Interviewer: The target is a RecX family transcriptional regulator from Clostridiaceae bacterium, possibly a single domain of it.

Target sequence: MTDFESVREAAVTYIGIDFYKSSGSVRRNLLKKGASEALIEDVIRYLKEIDYIDDFRAAQRVTSRYRGKRLRSRRAMIEIFRRNGIEYEDAKRAASALGADEDTALELLEASFSVPAEASDFSSMRKLLFRRGYSEGTARRAIDSFFERSHLD

Starting minibinder: DEDILEALRAYFFDLPDFSKEQVDALVQAFVAEAAEAGITFTPEEVEELKKEGRRLYDARKQGKPLPLQ

Predicted starting complex, target first:
Amino acid sequence: MTDFESVREAAVTYIGIDFYKSSGSVRRNLLKKGASEALIEDVIRYLKEIDYIDDFRAAQRVTSRYRGKRLRSRRAMIEIFRRNGIEYEDAKRAASALGADEDTALELLEASFSVPAEASDFSSMRKLLFRRGYSEGTARRAIDSFFERSHLD
Amino acid sequence: DEDILEALRAYFFDLPDFSKEQVDALVQAFVAEAAEAGITFTPEEVEELKKEGRRLYDARKQGKPLPLQ
């Protein structure tokens, strides 16, 4: 495919009614179909102008997959957004709209560990929060909050 | 371990600009933070983390998107 119209038609066919597809997902699909990078970027720009593609909107669907036991820190979510084809500026903006790391870390602990909190689980809590991209300071504060809340019941 | 690779990617993404020569040292800093959380790596696992760090540097420097999941 060698012109704007043929690349645009292929993109519209791929997207269909799924307005949550990322620009990166569309780009990858069009590359597989042999479209040139220059034409692909022109078509993506056009589809963004008409709100057929919106990476911030795409980020909202990605976020819905990361709740409860699947929660991550903001910095981890930015990486996940980028791996899902969301452009950097939209990934940063979407991450800033998420809950604060201390709050989501506490929610993750509440979803993942038994109440009342047991001291024997402390090592596992630290490991989990590290794996989910939380800083050491945030992890310590969230674990302290989890122990305090679980022992009030 | 895919969760560890995810954490490494997040660690590198959060960093300001860094040079190619700094990649291995940044991986060692990540390993040190993991050890403080009680996660240890064999030397072979550290080398795999260094390879991933170099891949992340190359992708960032070329402006390529990271691989889709």

Designer: All the structures and binding outcomes here are computed predictions, not measurements.

Interviewer: Consider D1E in the binder. Does it raise, lower or preserve binding?

Designer: It is predicted to preserve it. Asp1, in the loop that opens the binder, forms a salt bridge with the target's Arg131. The longer Glu1 keeps the charge but finds no lasting partner, which suggests that this terminal bridge contributes little. The starting design remains the current lead.

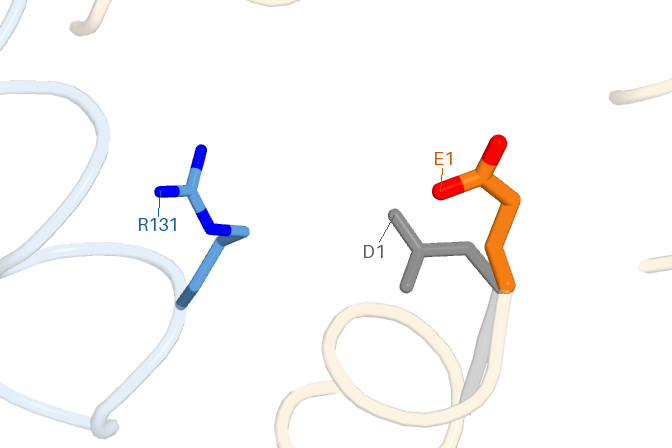
D1E beside the target's Arg131, with the old side chain gray, the new one orange and target residues blue. The close-ups each come from a single predicted structure, whose polar contacts are dashed; the text goes by what most predictions agree on, which may be fewer bonds.

Interviewer: Does E33D improve affinity?

Designer: No, predicted affinity is steady. Glu33, in the binder's second helix, only grazes the target's Phe130, and the shorter Asp33 does the same. Trimming one carbon changes little at so light a contact, and Glu33 stays.

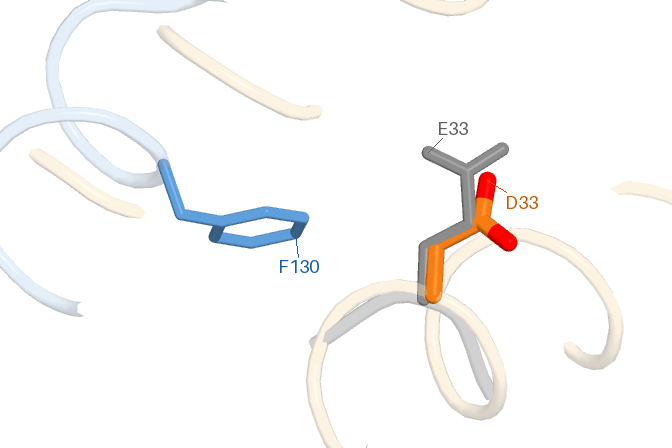
E33D with the target's Phe130.

Interviewer: Can I order D3N without worrying about losing binding?

Designer: Yes, modelled binding holds steady. Asp3, in the first helix, rests against the target's Arg131, as does the uncharged Asn3. The binder's Asp1 loses its bridge to Arg131, and its Ile4 leaves the target's Phe130, with no evident cost. Asp3's charge seems dispensable, but the replacement is not kept.

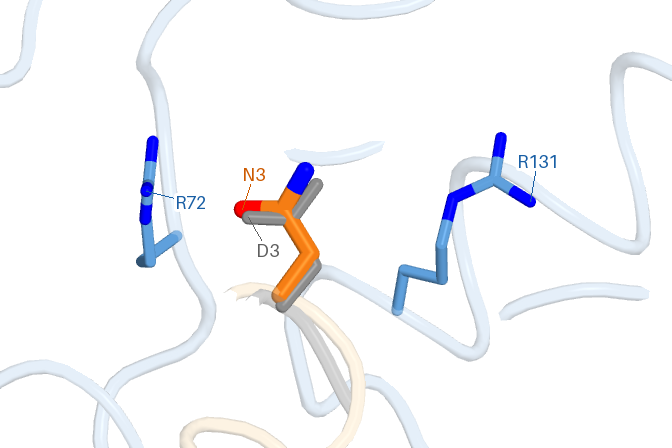
D3N with the target's Arg72 and Arg131.

Interviewer: Say we engineer in I39D. Gain, loss or no real change?

Designer: A predicted loss. Ile39, in the loop after the second helix, lies against the target's Lys127 and Phe130. Asp39 still touches Lys127 and adds a salt bridge with Arg131, but gives up Phe130. The binder's Glu33 settles against that ring, yet I infer that neither new contact makes up for the hydrophobic cover of isoleucine. Ile39 stays.

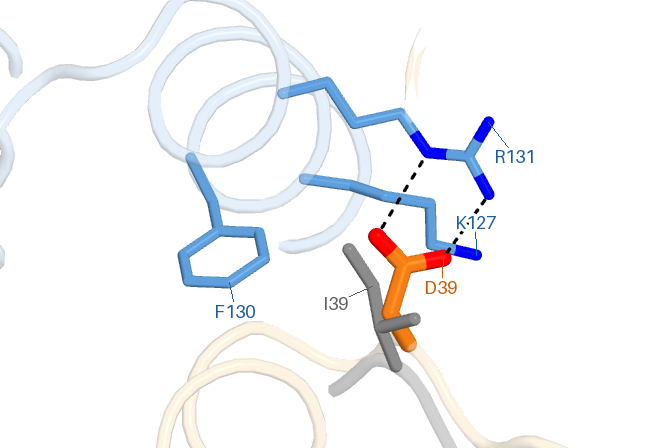
I39D with the target's Lys127, Phe130 and Arg131.

Interviewer: Is L68Y favourable or unfavourable?

Designer: Neither; the prediction looks neutral. Leu68, in the binder's tail, sits against the target's Arg28 and Asn84. The aromatic Tyr68 lies against the target's Arg83 instead, while the binder's Glu33 gains contact with Phe130. The tail seems able to trade partners at little cost, and Leu68 is retained.

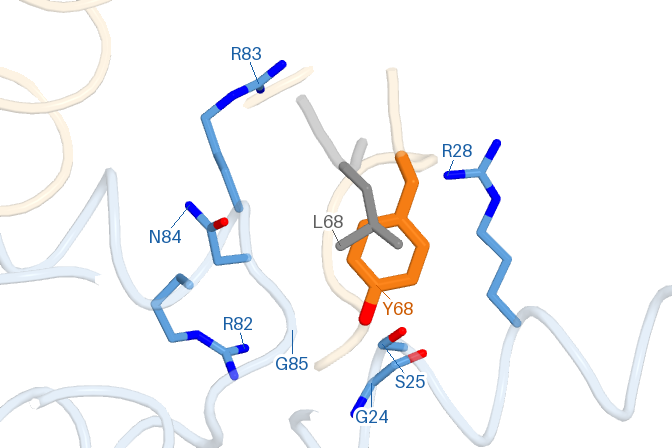
L68Y among target residues including Arg28, Arg83 and Asn84.

Interviewer: What does A34P do to binding?

Designer: It lowers predicted binding sharply. Ala34, in the second helix, presses its methyl group against the target's Phe130. With Pro34 there is no reliable model of the complex, so I cannot describe new contacts. Proline is bulkier and lacks the backbone hydrogen that a helix needs, so it may crowd or distort this spot. It is not kept.

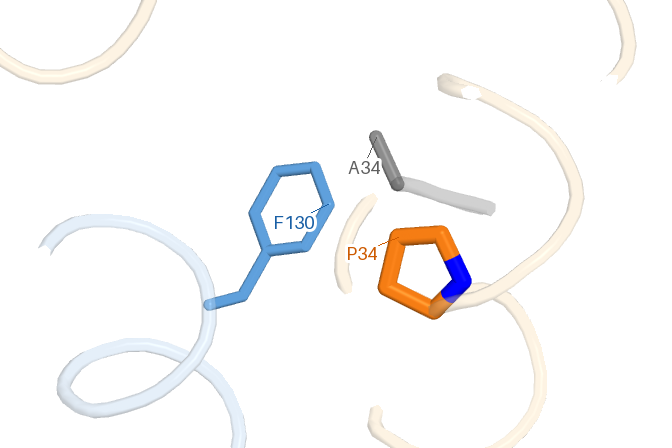
A34P with the target's Phe130.

Interviewer: Does A34L improve affinity?

Designer: No, predicted affinity drops steeply, and again the binder has no dependable placement. Leucine suits helices and is hydrophobic, so helix breaking cannot explain both mutants. Both are larger than alanine, which suggests that only a small side chain fits against the target's Phe130 here. Ala34 stays.

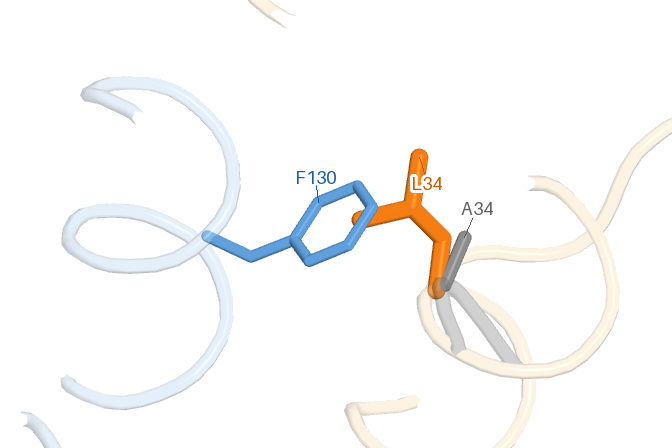
A34L laid onto the earlier design's pose, with the target's Phe130.

Interviewer: Can I order D3E without losing binding?

Designer: Yes, binding is expected to improve. Where Asp3 simply rests against the target's Arg131, Glu3 forms a salt bridge with the neighbouring Arg132. The binder's Glu33 also gains contact with the target's Phe130. Since Asn3 makes no difference, the likely advantage is reach: an extra carbon carries the acid to these arginines. This mutant becomes the current lead.

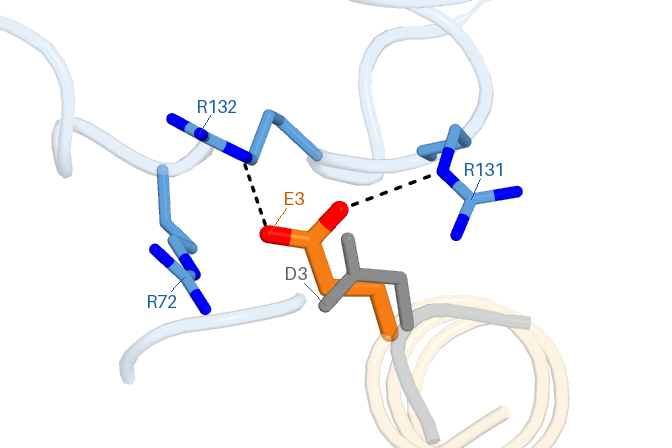
D3E with the target's Arg72, Arg131 and Arg132.

Interviewer: Say we add F13V to that. Gain, loss or no real change?

Designer: A predicted gain. Phe13, in the first helix, touches the target's Ile78, Arg82 and Tyr88. Val13 keeps only Ile78, and the binder's Leu68 comes away from the target's Arg28 and Asn84. Lost contacts don't explain an improvement, though perhaps a compact hydrophobic group lets the helix sit more comfortably. The current lead now carries D3E+F13V.

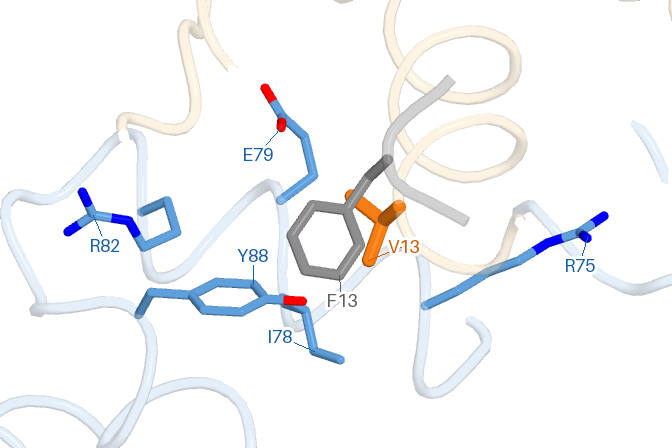
F13V with the target's Arg75, Ile78, Glu79, Arg82 and Tyr88.

Interviewer: Would you call D58E favourable or unfavourable?

Designer: Neither, according to the prediction. Position 58 is in the binder's third helix, and neither acid makes lasting contact with the target. The extra length has nothing to reach there, so Asp58 stays.

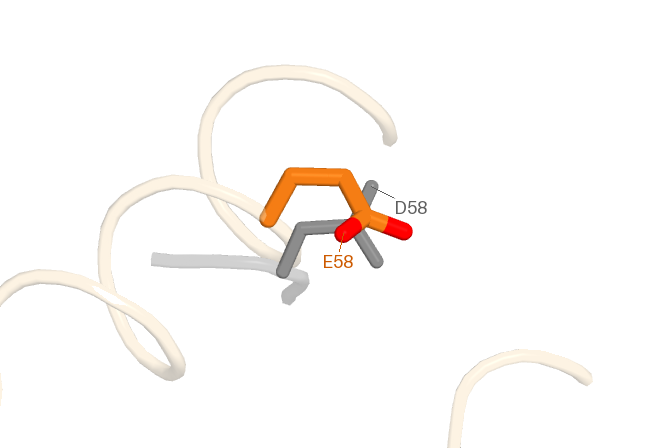
D58E, with no target residue close enough to draw.

Interviewer: Consider L68Y on the current lead. Does it raise, lower or preserve binding?

Designer: It preserves predicted binding. In this background Leu68 only brushes the target's Arg83, and Tyr68 has no consistent contact. In both backgrounds, then, the choice between these tail residues appears to matter little. Leu68 is retained.

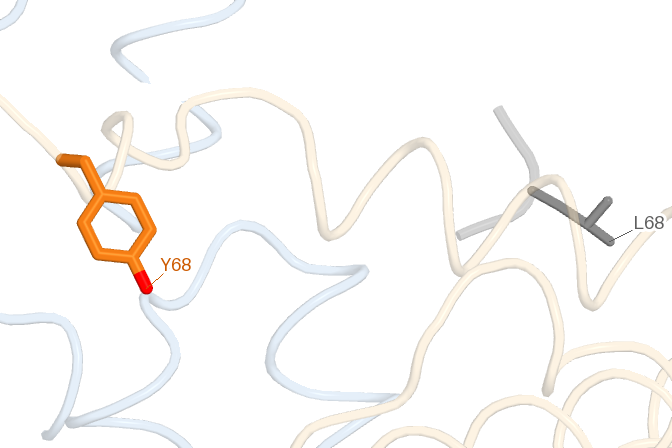
L68Y with the old binder laid onto the new pose and no target residue close enough to draw.

Interviewer: Does affinity improve with A29G?

Designer: No, computed affinity is steady. Neither Ala29 nor Gly29, in the second helix, holds on to the target. Elsewhere, the binder's Leu68 gains contact with Arg83, its Glu33 leaves Phe130, and its Glu36 moves away from the like charge of the target's Glu136. Glycine can loosen a helix, but no net cost shows. Ala29 stays.

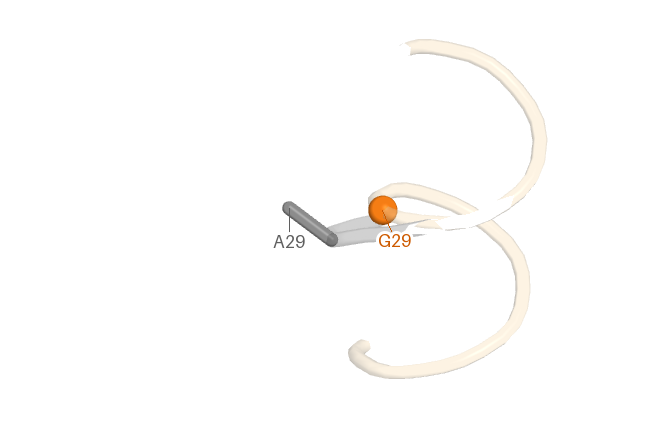
A29G, with no target residue near enough to show.

Interviewer: Can I order R9Q without worrying about binding?

Designer: No, predicted binding drops. Arg9, in the first helix, lies against the target's Glu79 but also near its positive Arg83. Gln9 keeps the Glu79 contact and removes that possible repulsion, while the binder's Val13 gains Glu79 and its Leu68 gains Arg83. Those contacts don't account for the drop. Arginine's charge or length may matter beside the acidic Glu79, even without a salt bridge. Arg9 stays.

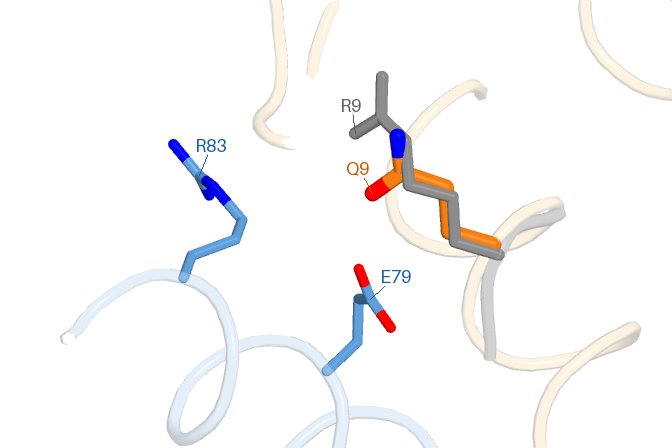
R9Q with the target's Glu79 and Arg83.

Interviewer: Say we engineer in F30P. Gain, loss or no real change?

Designer: A large predicted loss. Phe30, in the second helix, lays its ring against the target's Phe130, and with Pro30 no trustworthy binding arrangement emerges. Proline removes the aromatic surface and probably disturbs the helix, and this mutant cannot separate those effects. Phe30 stays.

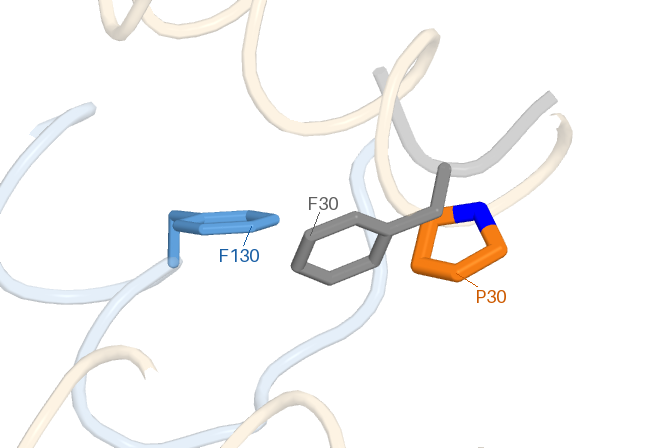
F30P with the target's Phe130.

Interviewer: Is F18Y favourable or unfavourable?

Designer: Favourable, as modelled. Position 18 is in the loop between the binder's first two helices, and neither phenylalanine nor tyrosine makes sustained contact with the target. The interface therefore offers no explanation; the added hydroxyl might help indirectly by steadying the binder. The current lead becomes D3E+F13V+F18Y.

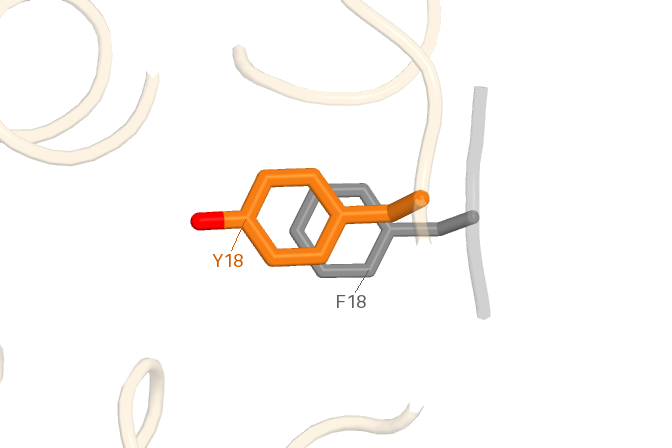
F18Y, with no target residue close enough to draw.

Interviewer: Consider A29K. Does it raise, lower or preserve binding?

Designer: It is predicted to preserve it. Like alanine, Lys29 has no stable contact with the target, although the binder's Ala37 loses touch with the target's Arg126. With glycine and lysine both tolerated, this position seems to place few demands on size or charge. Ala29 stays.

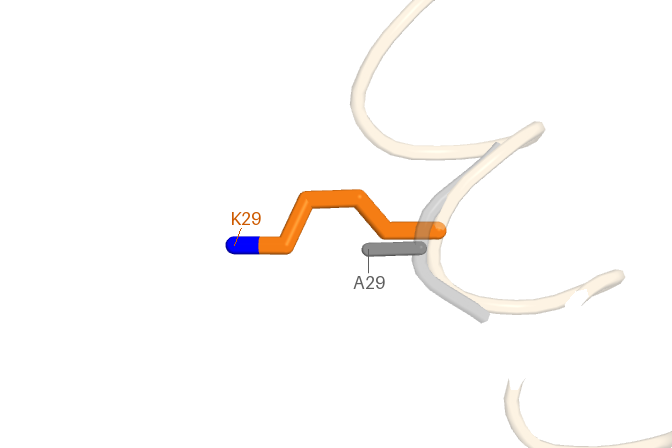
A29K, with no target residue near enough to show.

Interviewer: Which design comes out best overall?

Designer: The one carrying D3E+F13V+F18Y. It is predicted to bind far better than the starting design, and its interface is modelled with confidence.

Its sequence is: DEEILEALRAYFVDLPDYSKEQVDALVQAFVAEAAEAGITFTPEEVEELKKEGRRLYDARKQGKPLPLQ

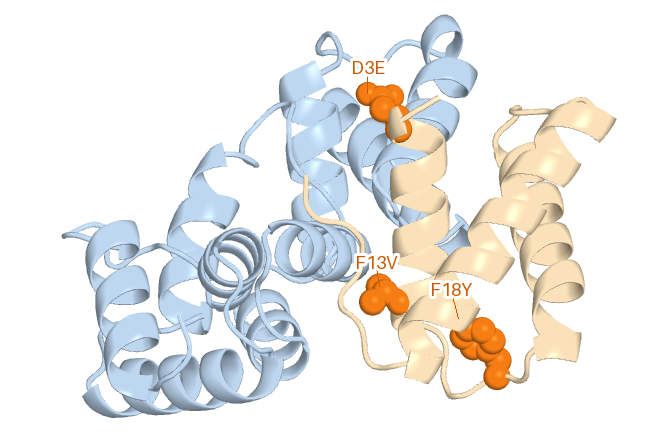
The whole final complex, with the target pale blue, the binder pale orange and the side chains that differ from the start as orange spheres.

Interviewer: What does this target want from a binder?

Designer: The predictions favour a close, largely hydrophobic fit around the target's Phe130, supplied by the binder's Ile4, Phe30, Ala34, Ala37 and Ile39, with Glu33 alongside. They favour keeping position 34 small, position 39 hydrophobic and the ring at position 30.

Along the first helix, they favour a long acidic side chain at position 3. In the best design, Glu3 bridges to the target's Arg131 rather than Arg132, so its exact partner is uncertain. They also favour arginine over glutamine at 9, beside the target's Glu79, and compact valine over phenylalanine at 13, against its Arg75 and Ile78. The binder's Glu6 bridges to the target's Arg72, and its Ala10 and Asp14 meet Arg75, though those positions are untested. Away from the interface, tyrosine is preferred at 18, while positions 1, 29, 33, 58 and 68 tolerate the replacements tried.

The predictions argue against proline at 30 or 34, extra bulk at 34, and giving up hydrophobic contact with the target's Phe130 for a salt bridge at 39.